The target is a DUF4189 domain-containing protein from Alteromonadales.

Target sequence: MNKFKVVILVAVSFLFGCASTQEAPENLDKYSRNVKATFASYKSITKPHKAFAVAKFNRRDFSGFGYSYPTIKQAENRAIDECQERALKYRDDIKCFIYHSE

Starting minibinder sequence: EDYDVVEEEYFGNEADFKAFIDELEADPDRDVDVHGHEDGDETEYLIFVDDGDENIKYEVRVRR

Computed backbone of the complex, before any changes:
């Protein structure tokens, strides 16, 4: 709750998902080397909008990203699509989530 | 993100690129991440390979 006033409205919208949802990680330290390297490359991109998606799966983690999209949502959709495509080659129950977007 | 080797590659068609990726992924102990960004009639790929001993970053362009 400890957020700015307008952000509080966004936090309230999570009520349906809070029952036993996975919390977003504070950092990617526990992720694979490839995911960490991918995020480092993503951070250097200066063409907005961009988004980065990840999934943790034991020792083989997944990521995806998009950049240079007209909207954050489009970048997020690309990031999720790429991450899910990679994960799906392995299992159908791995769920990617957005780690960063701007 | 210390990678021992950085490689630059070009493929004139998607079939050659897919064969390259298939060979990288053939070893189940090798972790391969592939990220694509379309750029006109080419696609730019950023690829990270980690097999526990060596790690390689590929920067690839593929003509569609």
């Amino acid at each position: 709750m400890n957020k700015f006033k307008v952000v509080i409205l966004v936090a309230v919208s999570f009520l349906f998902g809070c029952a036993s949802t996975q919390e977003a990680p504070e950092n990617l330290d526990k992720y694979s080397r490839n995911v960490k390297a991918t995020f480092a490359s993503y951070k250097s991109i200066t063409k907005p909008h961009k988004a980065f998606a990840v999934a943790k799966f034991n020792r083989r983690d997944f990521s995806g990203f998009g950049y240079s999209y007209p909207t954050i949502k489009q970048a997020e959709n690309r990031a999720i699509d790429e991450c899910q495509e990679r994960a799906l080659k392995y299992r159908d129950d791995i769920k990617c989530f957005i780690y960063h977007s701007e | 993100e210390d990678y021992d080797v950085v490689e630059e590659e070009y493929f004139g068609n998607e079939a050659d690129f897919k064969a390259f990726i298939d060979e990288l992924e053939a070893d189940p102990d090798r972790d391969v991440d592939v990220h694509g960004h379309e750029d006109g009639d080419e696609t730019e790929y950023l690829i990270f390979v980690d097999d526990g001993d060596e790690n390689i970053k590929y920067e690839v362009r593929v003509r569609r």

None of these binders was made or assayed, so every structure and every effect on binding is a prediction.

## Mutant 1

P28Y + V32E + H35E is far less likely to bind than the starting design, by the model, which cannot place it reliably. The binder's P28 and V32 had made backbone hydrogen bonds to target R60 and R86. Its H35 lay against target T38, S63, F65 and E82, hydrogen bonding to T38 and E82. A glutamate there would face another carboxylate, so repulsion is a plausible contributor.

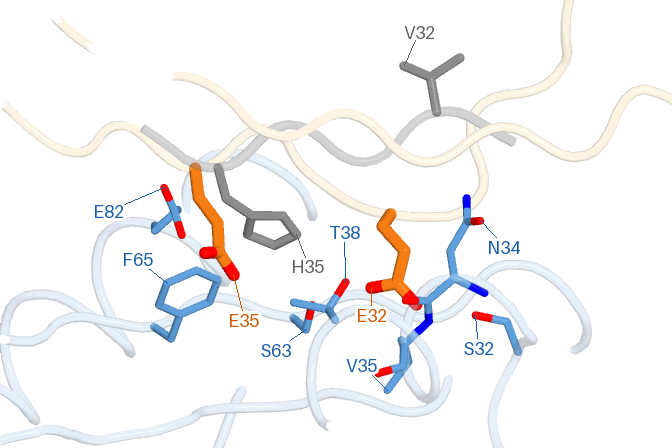
H35E and V32E overlaid on the earlier pose near target N34, T38, F65 and E82, with old side chains gray, new ones orange and target residues blue. Only one of the repeated predictions is pictured each time, with dashes for its possible hydrogen bonds; the text counts only contacts that most of the models share.

## Mutant 2

With R30Y + E44M + D50E, predicted affinity falls sharply and the pose becomes uncertain. Binder R30 had bonded to target R60 through its backbone, while E44 only grazed target Y67, and D50 target R33 and N34. Such modest side-chain contacts do not explain so large a loss.

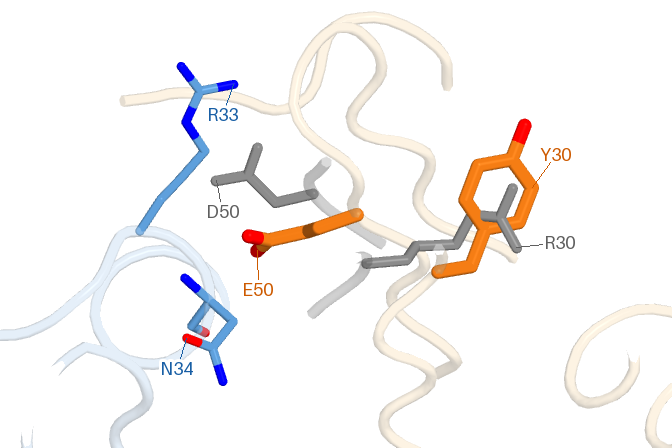
D50E and R30Y, shown with target R33 and N34.

## Mutant 3

V34T + G36L + D50Q makes the modelled interaction much weaker, leaving no dependable pose. In the incumbent, G36 on the binder's second strand makes backbone hydrogen bonds to target R78 and E82. Glycine lets a backbone approach closely, and leucine may obstruct that. The mutant also puts a hydroxyl against target R86 and removes a charge near target R33, so the cause is not isolated.

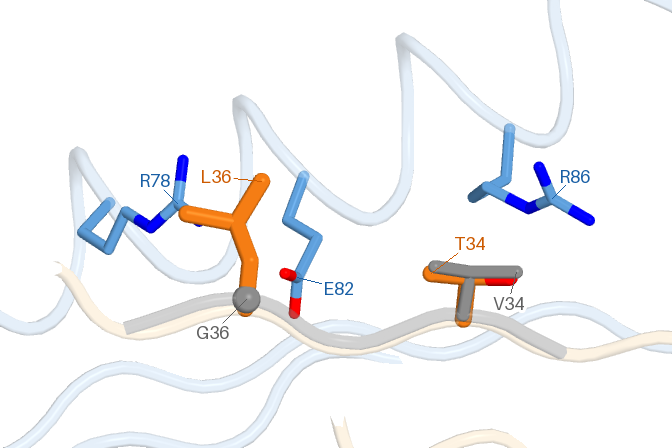
G36L and V34T overlaid on the earlier pose beside target R78, E82 and R86.

## Mutant 4

H35L + H37F is predicted to bind far more weakly. The model finds no convincing placement, so we can only reason from the old contacts. Phenylalanine might preserve binder H37's contact with target Y67, but leucine cannot supply H35's hydrogen bonds to target T38 and E82. That site probably needs polarity as well as bulk.

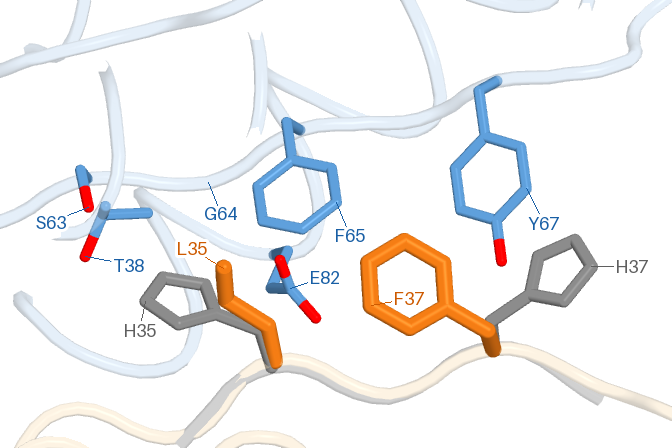
H35L and H37F overlaid on the earlier pose among target T38, S63, F65, Y67 and E82.

## Mutant 5

D2N + V34D + V49T is predicted to be very harmful, and its docking is unresolved. Binder D2 had a backbone bond to target R33, V34 rested against target R86, and V49 skimmed target N34. Aspartate beside arginine sounds attractive, but both valine mutations put polar groups into strands, which could unsettle the binder's own sheet.

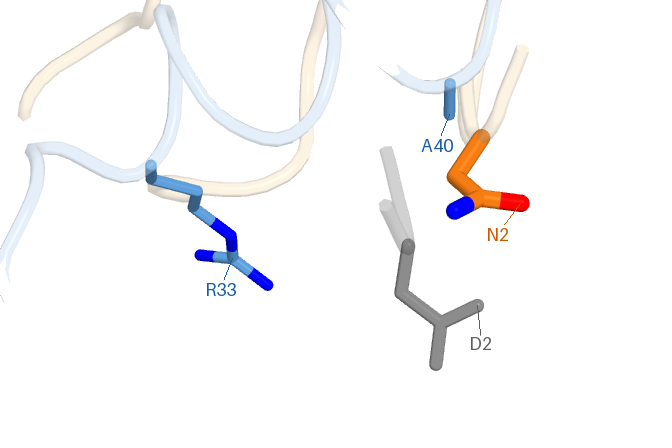
D2N overlaid on the earlier pose near target R33 and A40.

## Mutant 6

For E1I + V34M + F48W, the modelled interaction gets much weaker. Binder W48 keeps phenylalanine's contacts with target N34, A37 and T38 and adds a hydrogen bond to T38. M34 still meets target R86, and D33 gains a bond to target S63. However, position 1 leaves target A37, Y3 leaves target R33, and H35 loses its own bond to T38. The larger ring may disturb its neighbours; new hydrogen bonds alone do not ensure a gain.

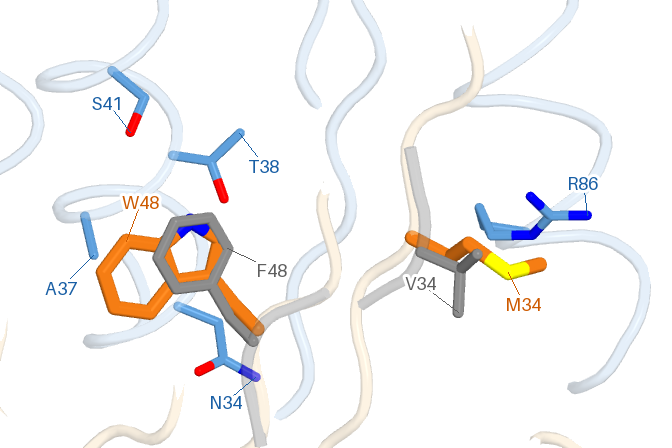
F48W and V34M with target N34, A37, T38 and R86.

## Mutant 7

D31G + V32I lowers predicted affinity greatly, and no pose can be trusted. The binder's D31 had tied two parts of the target together, hydrogen bonding to N34 and forming a salt bridge with R60. Glycine removes that carboxylate and loosens the strand. This seems a likelier cause than the conservative change at V32, whose bond to target R86 came from the backbone.

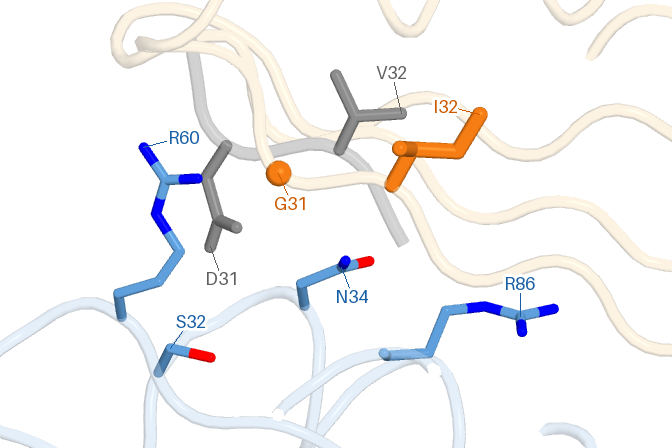
D31G and V32I near target S32, N34, R60 and R86.

## Mutant 8

E25D + V34P + E44R leaves predicted affinity about the same, and the incumbent stays. The shorter D25 on the binder's helix loses the salt bridges to target R86 and K89, P34 only brushes R86, and R44 makes no lasting contact. Binder Y3 and H35 also lose some contacts. Meanwhile D33 picks up R86, D31 settles against target R60, and D2 against target A40, which may offset the losses.

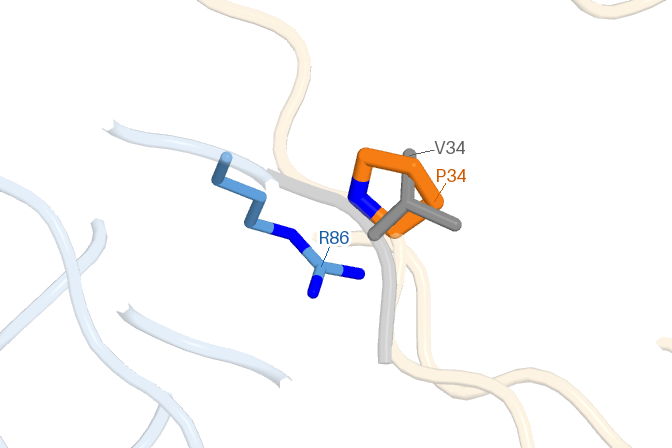
V34P beside target R86.

## Mutant 9

F48Y + D50K is much less likely to bind, by the model, and lacks a reliable pose. Binder F48 had fitted against target N34, A37 and T38, where an extra hydroxyl may be hard to accommodate. Lysine at 50 also brings a positive charge close to target R33. Either could be responsible.

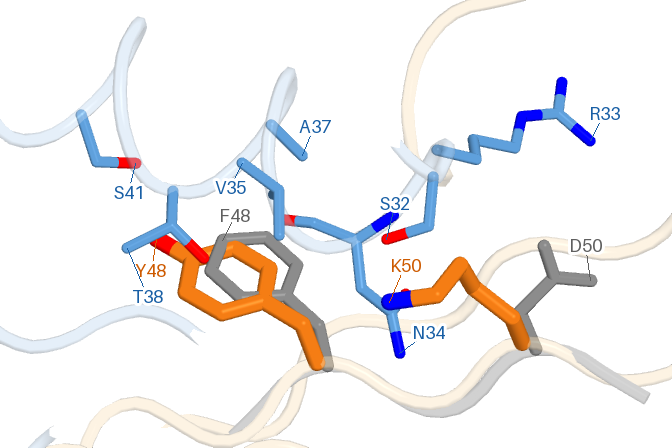
F48Y and D50K overlaid on the earlier pose near target R33, N34, A37 and T38.

## Mutant 10

D29G + V34W + F48L is predicted to bind more weakly. Binder L48 retains the contacts with target N34, A37 and T38, and W34 lies against target R86 with an added backbone bond. But G29 gives up a glancing contact with target R60, and elsewhere binder E25 loses its bridge to R86, Y3 leaves target R33, and D33 leaves target N34. Tryptophan may gain its hold on R86 at the glutamate's expense.

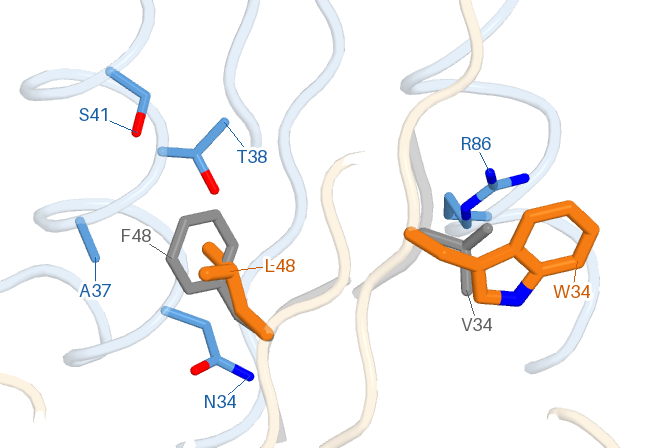
F48L and V34W with target N34, A37, T38 and R86.

## Mutant 11

D2Y + F48M + E54K is predicted to bind more tightly and becomes the incumbent. Binder Y2 trades a backbone bond to target R33 for contact along the target helix at K36, A37 and A40, where a ring can cover the small alanines. Flexible M48 keeps phenylalanine's contacts, and K54 adds a backbone bond to R33.

Elsewhere, binder D50 forms a salt bridge with R33 and N55 bonds to target N34, while Y3 loses its hold on both and D33 leaves N34. The gain belongs to the three mutations together.

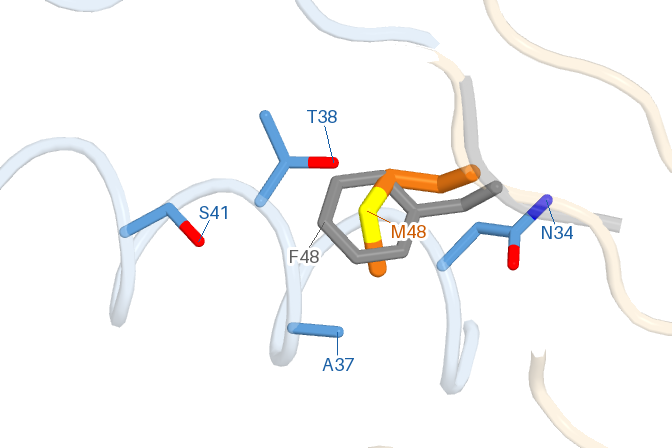
F48M beside target N34, A37, T38 and S41.

## Mutant 12

With E25P + D31R + V34L, the modelled interaction gets far weaker than the incumbent's, and the binder's position is uncertain. Binder E25 had paired with target R86 and K89, and D31 with target R60. Both acids disappear, and R31 would face a like charge. Proline may also distort the binder's helix, all of which obscures the effect of L34 near R86.

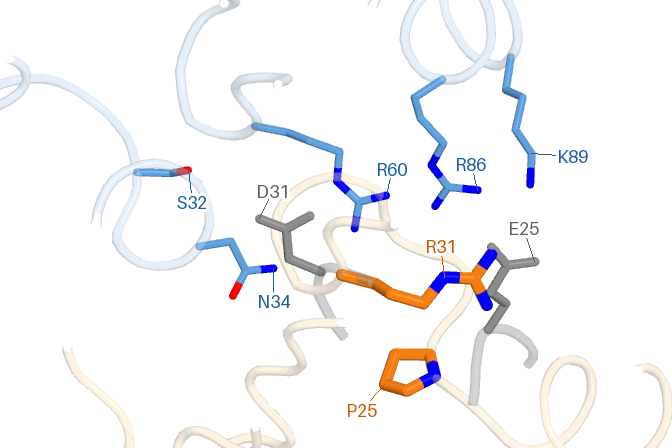
D31R and E25P overlaid on the earlier pose near target N34, R60, R86 and K89.

## Mutant 13

Predicted affinity drops steeply for V34A + H35R + L46F, which the model cannot dock with confidence. Arginine could in principle pair with target E82, but it may fit poorly where binder H35's compact ring sat among target T38, S63 and F65. Binder F46 adds bulk where leucine already met F65, and A34 offers less surface to target R86.

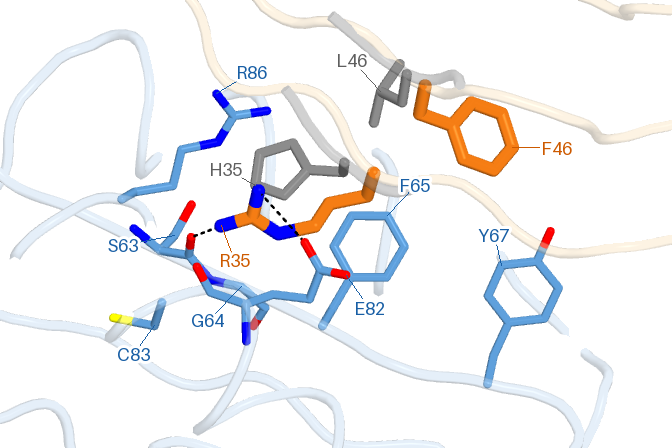
H35R and L46F near target S63, F65, Y67 and E82.

## Mutant 14

H37S + M48Y + D50E is predicted to be severely harmful, with no clear pose. Serine removes the binder ring that touched target Y67, and tyrosine again puts a bulky, polar-tipped group near target A37 and T38. E50 keeps its charge, but the extra length may misalign the salt bridge to target R33.

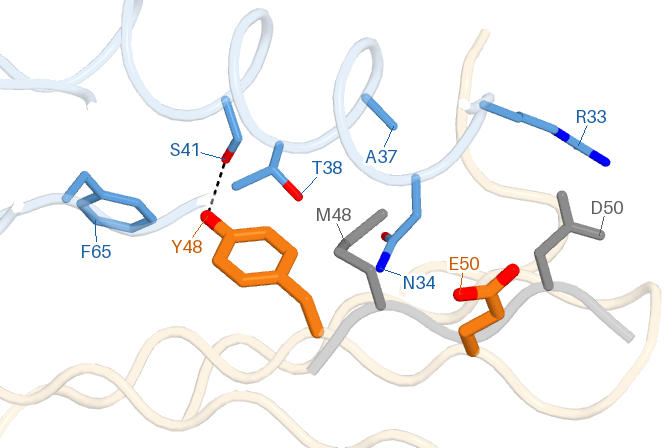
M48Y and D50E near target R33, N34, A37 and T38.

## Mutant 15

Y2V + E25V + E44P is predicted to bind much more weakly. Binder V2 reaches target A37 but not K36 or A40, V25 cannot bridge to target R86 and K89, and P44 loses the incumbent's hydrogen bond to target Y67. Binder H35 also slips from target S63. D33 picks up R86 as in mutant 8, without a rescue here. The reduced coverage of the target helix probably contributes.

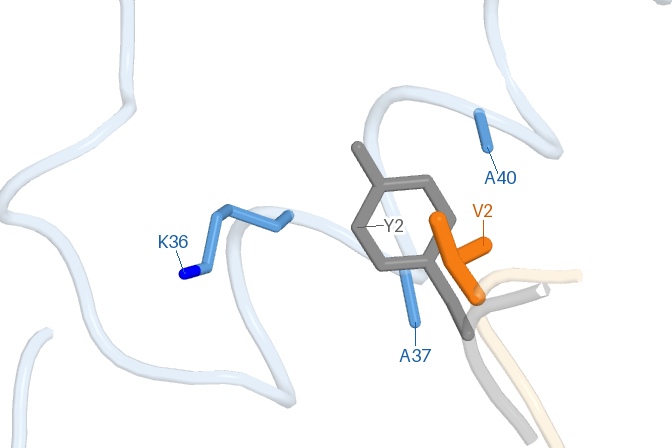
Y2V beside target K36, A37 and A40.

## Mutant 16

Predicted affinity falls with Y2H + K57A. Binder H2 just grazes target A40, where tyrosine covered K36, A37 and A40, and A57 loses a faint contact with target S41. The binder's E44 bond to target Y67 and M48 contact with target T38 also go. A smaller, more polar ring seems a poor substitute at position 2, though K57A may share the cost.

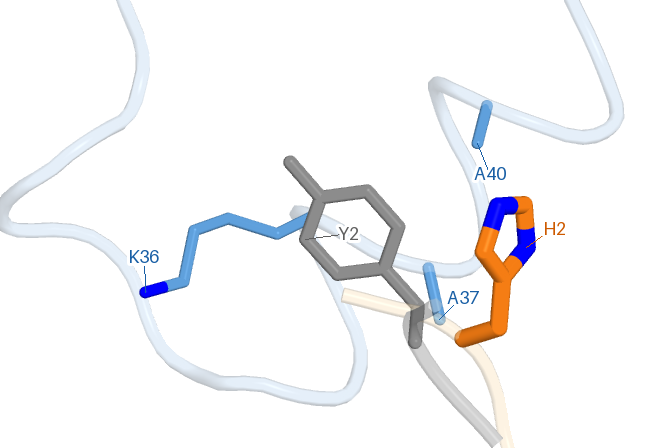
Y2H with target K36, A37 and A40.

## Mutant 17

V5S + E44K + N55L strengthens the modelled interaction and takes over as the incumbent. Binder L55 gives up hydrogen bonds to target R33 and N34 and instead lies against R33 and A37, plausibly suiting arginine's aliphatic stem and alanine's methyl. Binder K57 gains a hydrogen bond to target S41. Position 5 has no persistent target contact before or after, and K44 drops the bond to target Y67, so that bond appears dispensable.

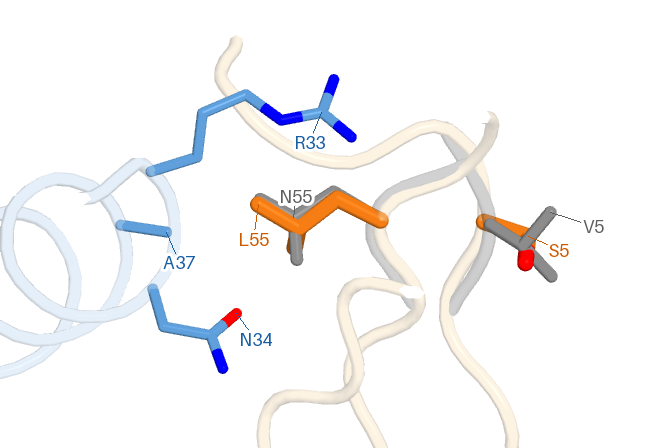
N55L and V5S, shown with target R33, N34 and A37.

## Mutant 18

By the model, E25R + K57G is far less likely to bind, and its pose is unresolved. Arginine replaces the binder acid that paired with target R86 and K89, inviting repulsion. Glycine removes binder K57's bond to target S41 and may destabilize its strand.

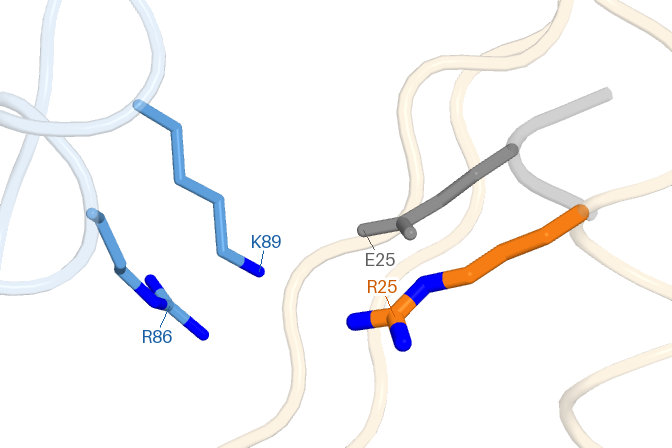
E25R near target R86 and K89.

## Mutant 19

E1Q + V49A is predicted to be helpful and becomes the incumbent. The contacts do not explain why. Binder position 1 has no lasting target contact in either form, and position 49 still only skims target N34. Binder E25 even loses its bridge to target K89, and L55 its contact with target A37.

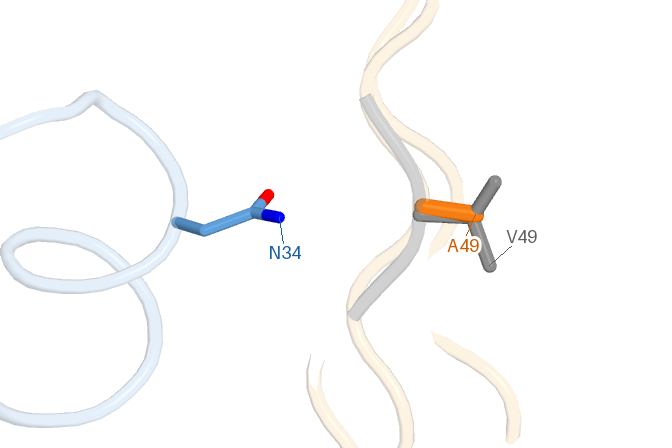
V49A near target N34.

## What the target wants

The best design overall is mutant 19, which carries E1Q + D2Y + V5S + E44K + F48M + V49A + E54K + N55L. It has a confidently modelled interface and is predicted to bind far more tightly than the starting design.

Final sequence: QYYDSVEEEYFGNEADFKAFIDELEADPDRDVDVHGHEDGDETKYLIMADDGDKLIKYEVRVRR

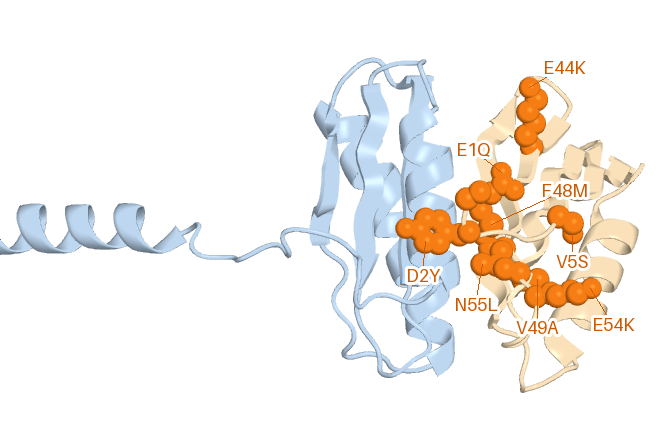
The final complex, with the target pale blue, the binder pale orange and side chains that differ from the start as orange spheres.

The predictions favor preserving the binder's second strand and the loop before it, whose backbone bonds to target N34, R60, R78, E82 and R86. Along that strand they favor an acid at 31 for target R60 and N34, a compact polar ring at 35 between target F65 and E82, glycine at 36, and histidine at 37 against target Y67. Binder L46 adds a nonpolar contact with F65.

Against the target helix running from R33 to S41, the predictions favor a large aromatic at binder position 2, methionine at 48, leucine at 55, aspartate at 50 for R33, and lysine at 57 for S41. Glutamate at binder position 25 suits target R86, though one mutant lost that bridge at no net predicted cost.

They argue against positive charges at binder positions 25, 31 and 50, tyrosine or tryptophan at 48, shrinking Y2, and replacing H35 or G36. Every mutant changed several residues at once, so these preferences are inferences from combinations.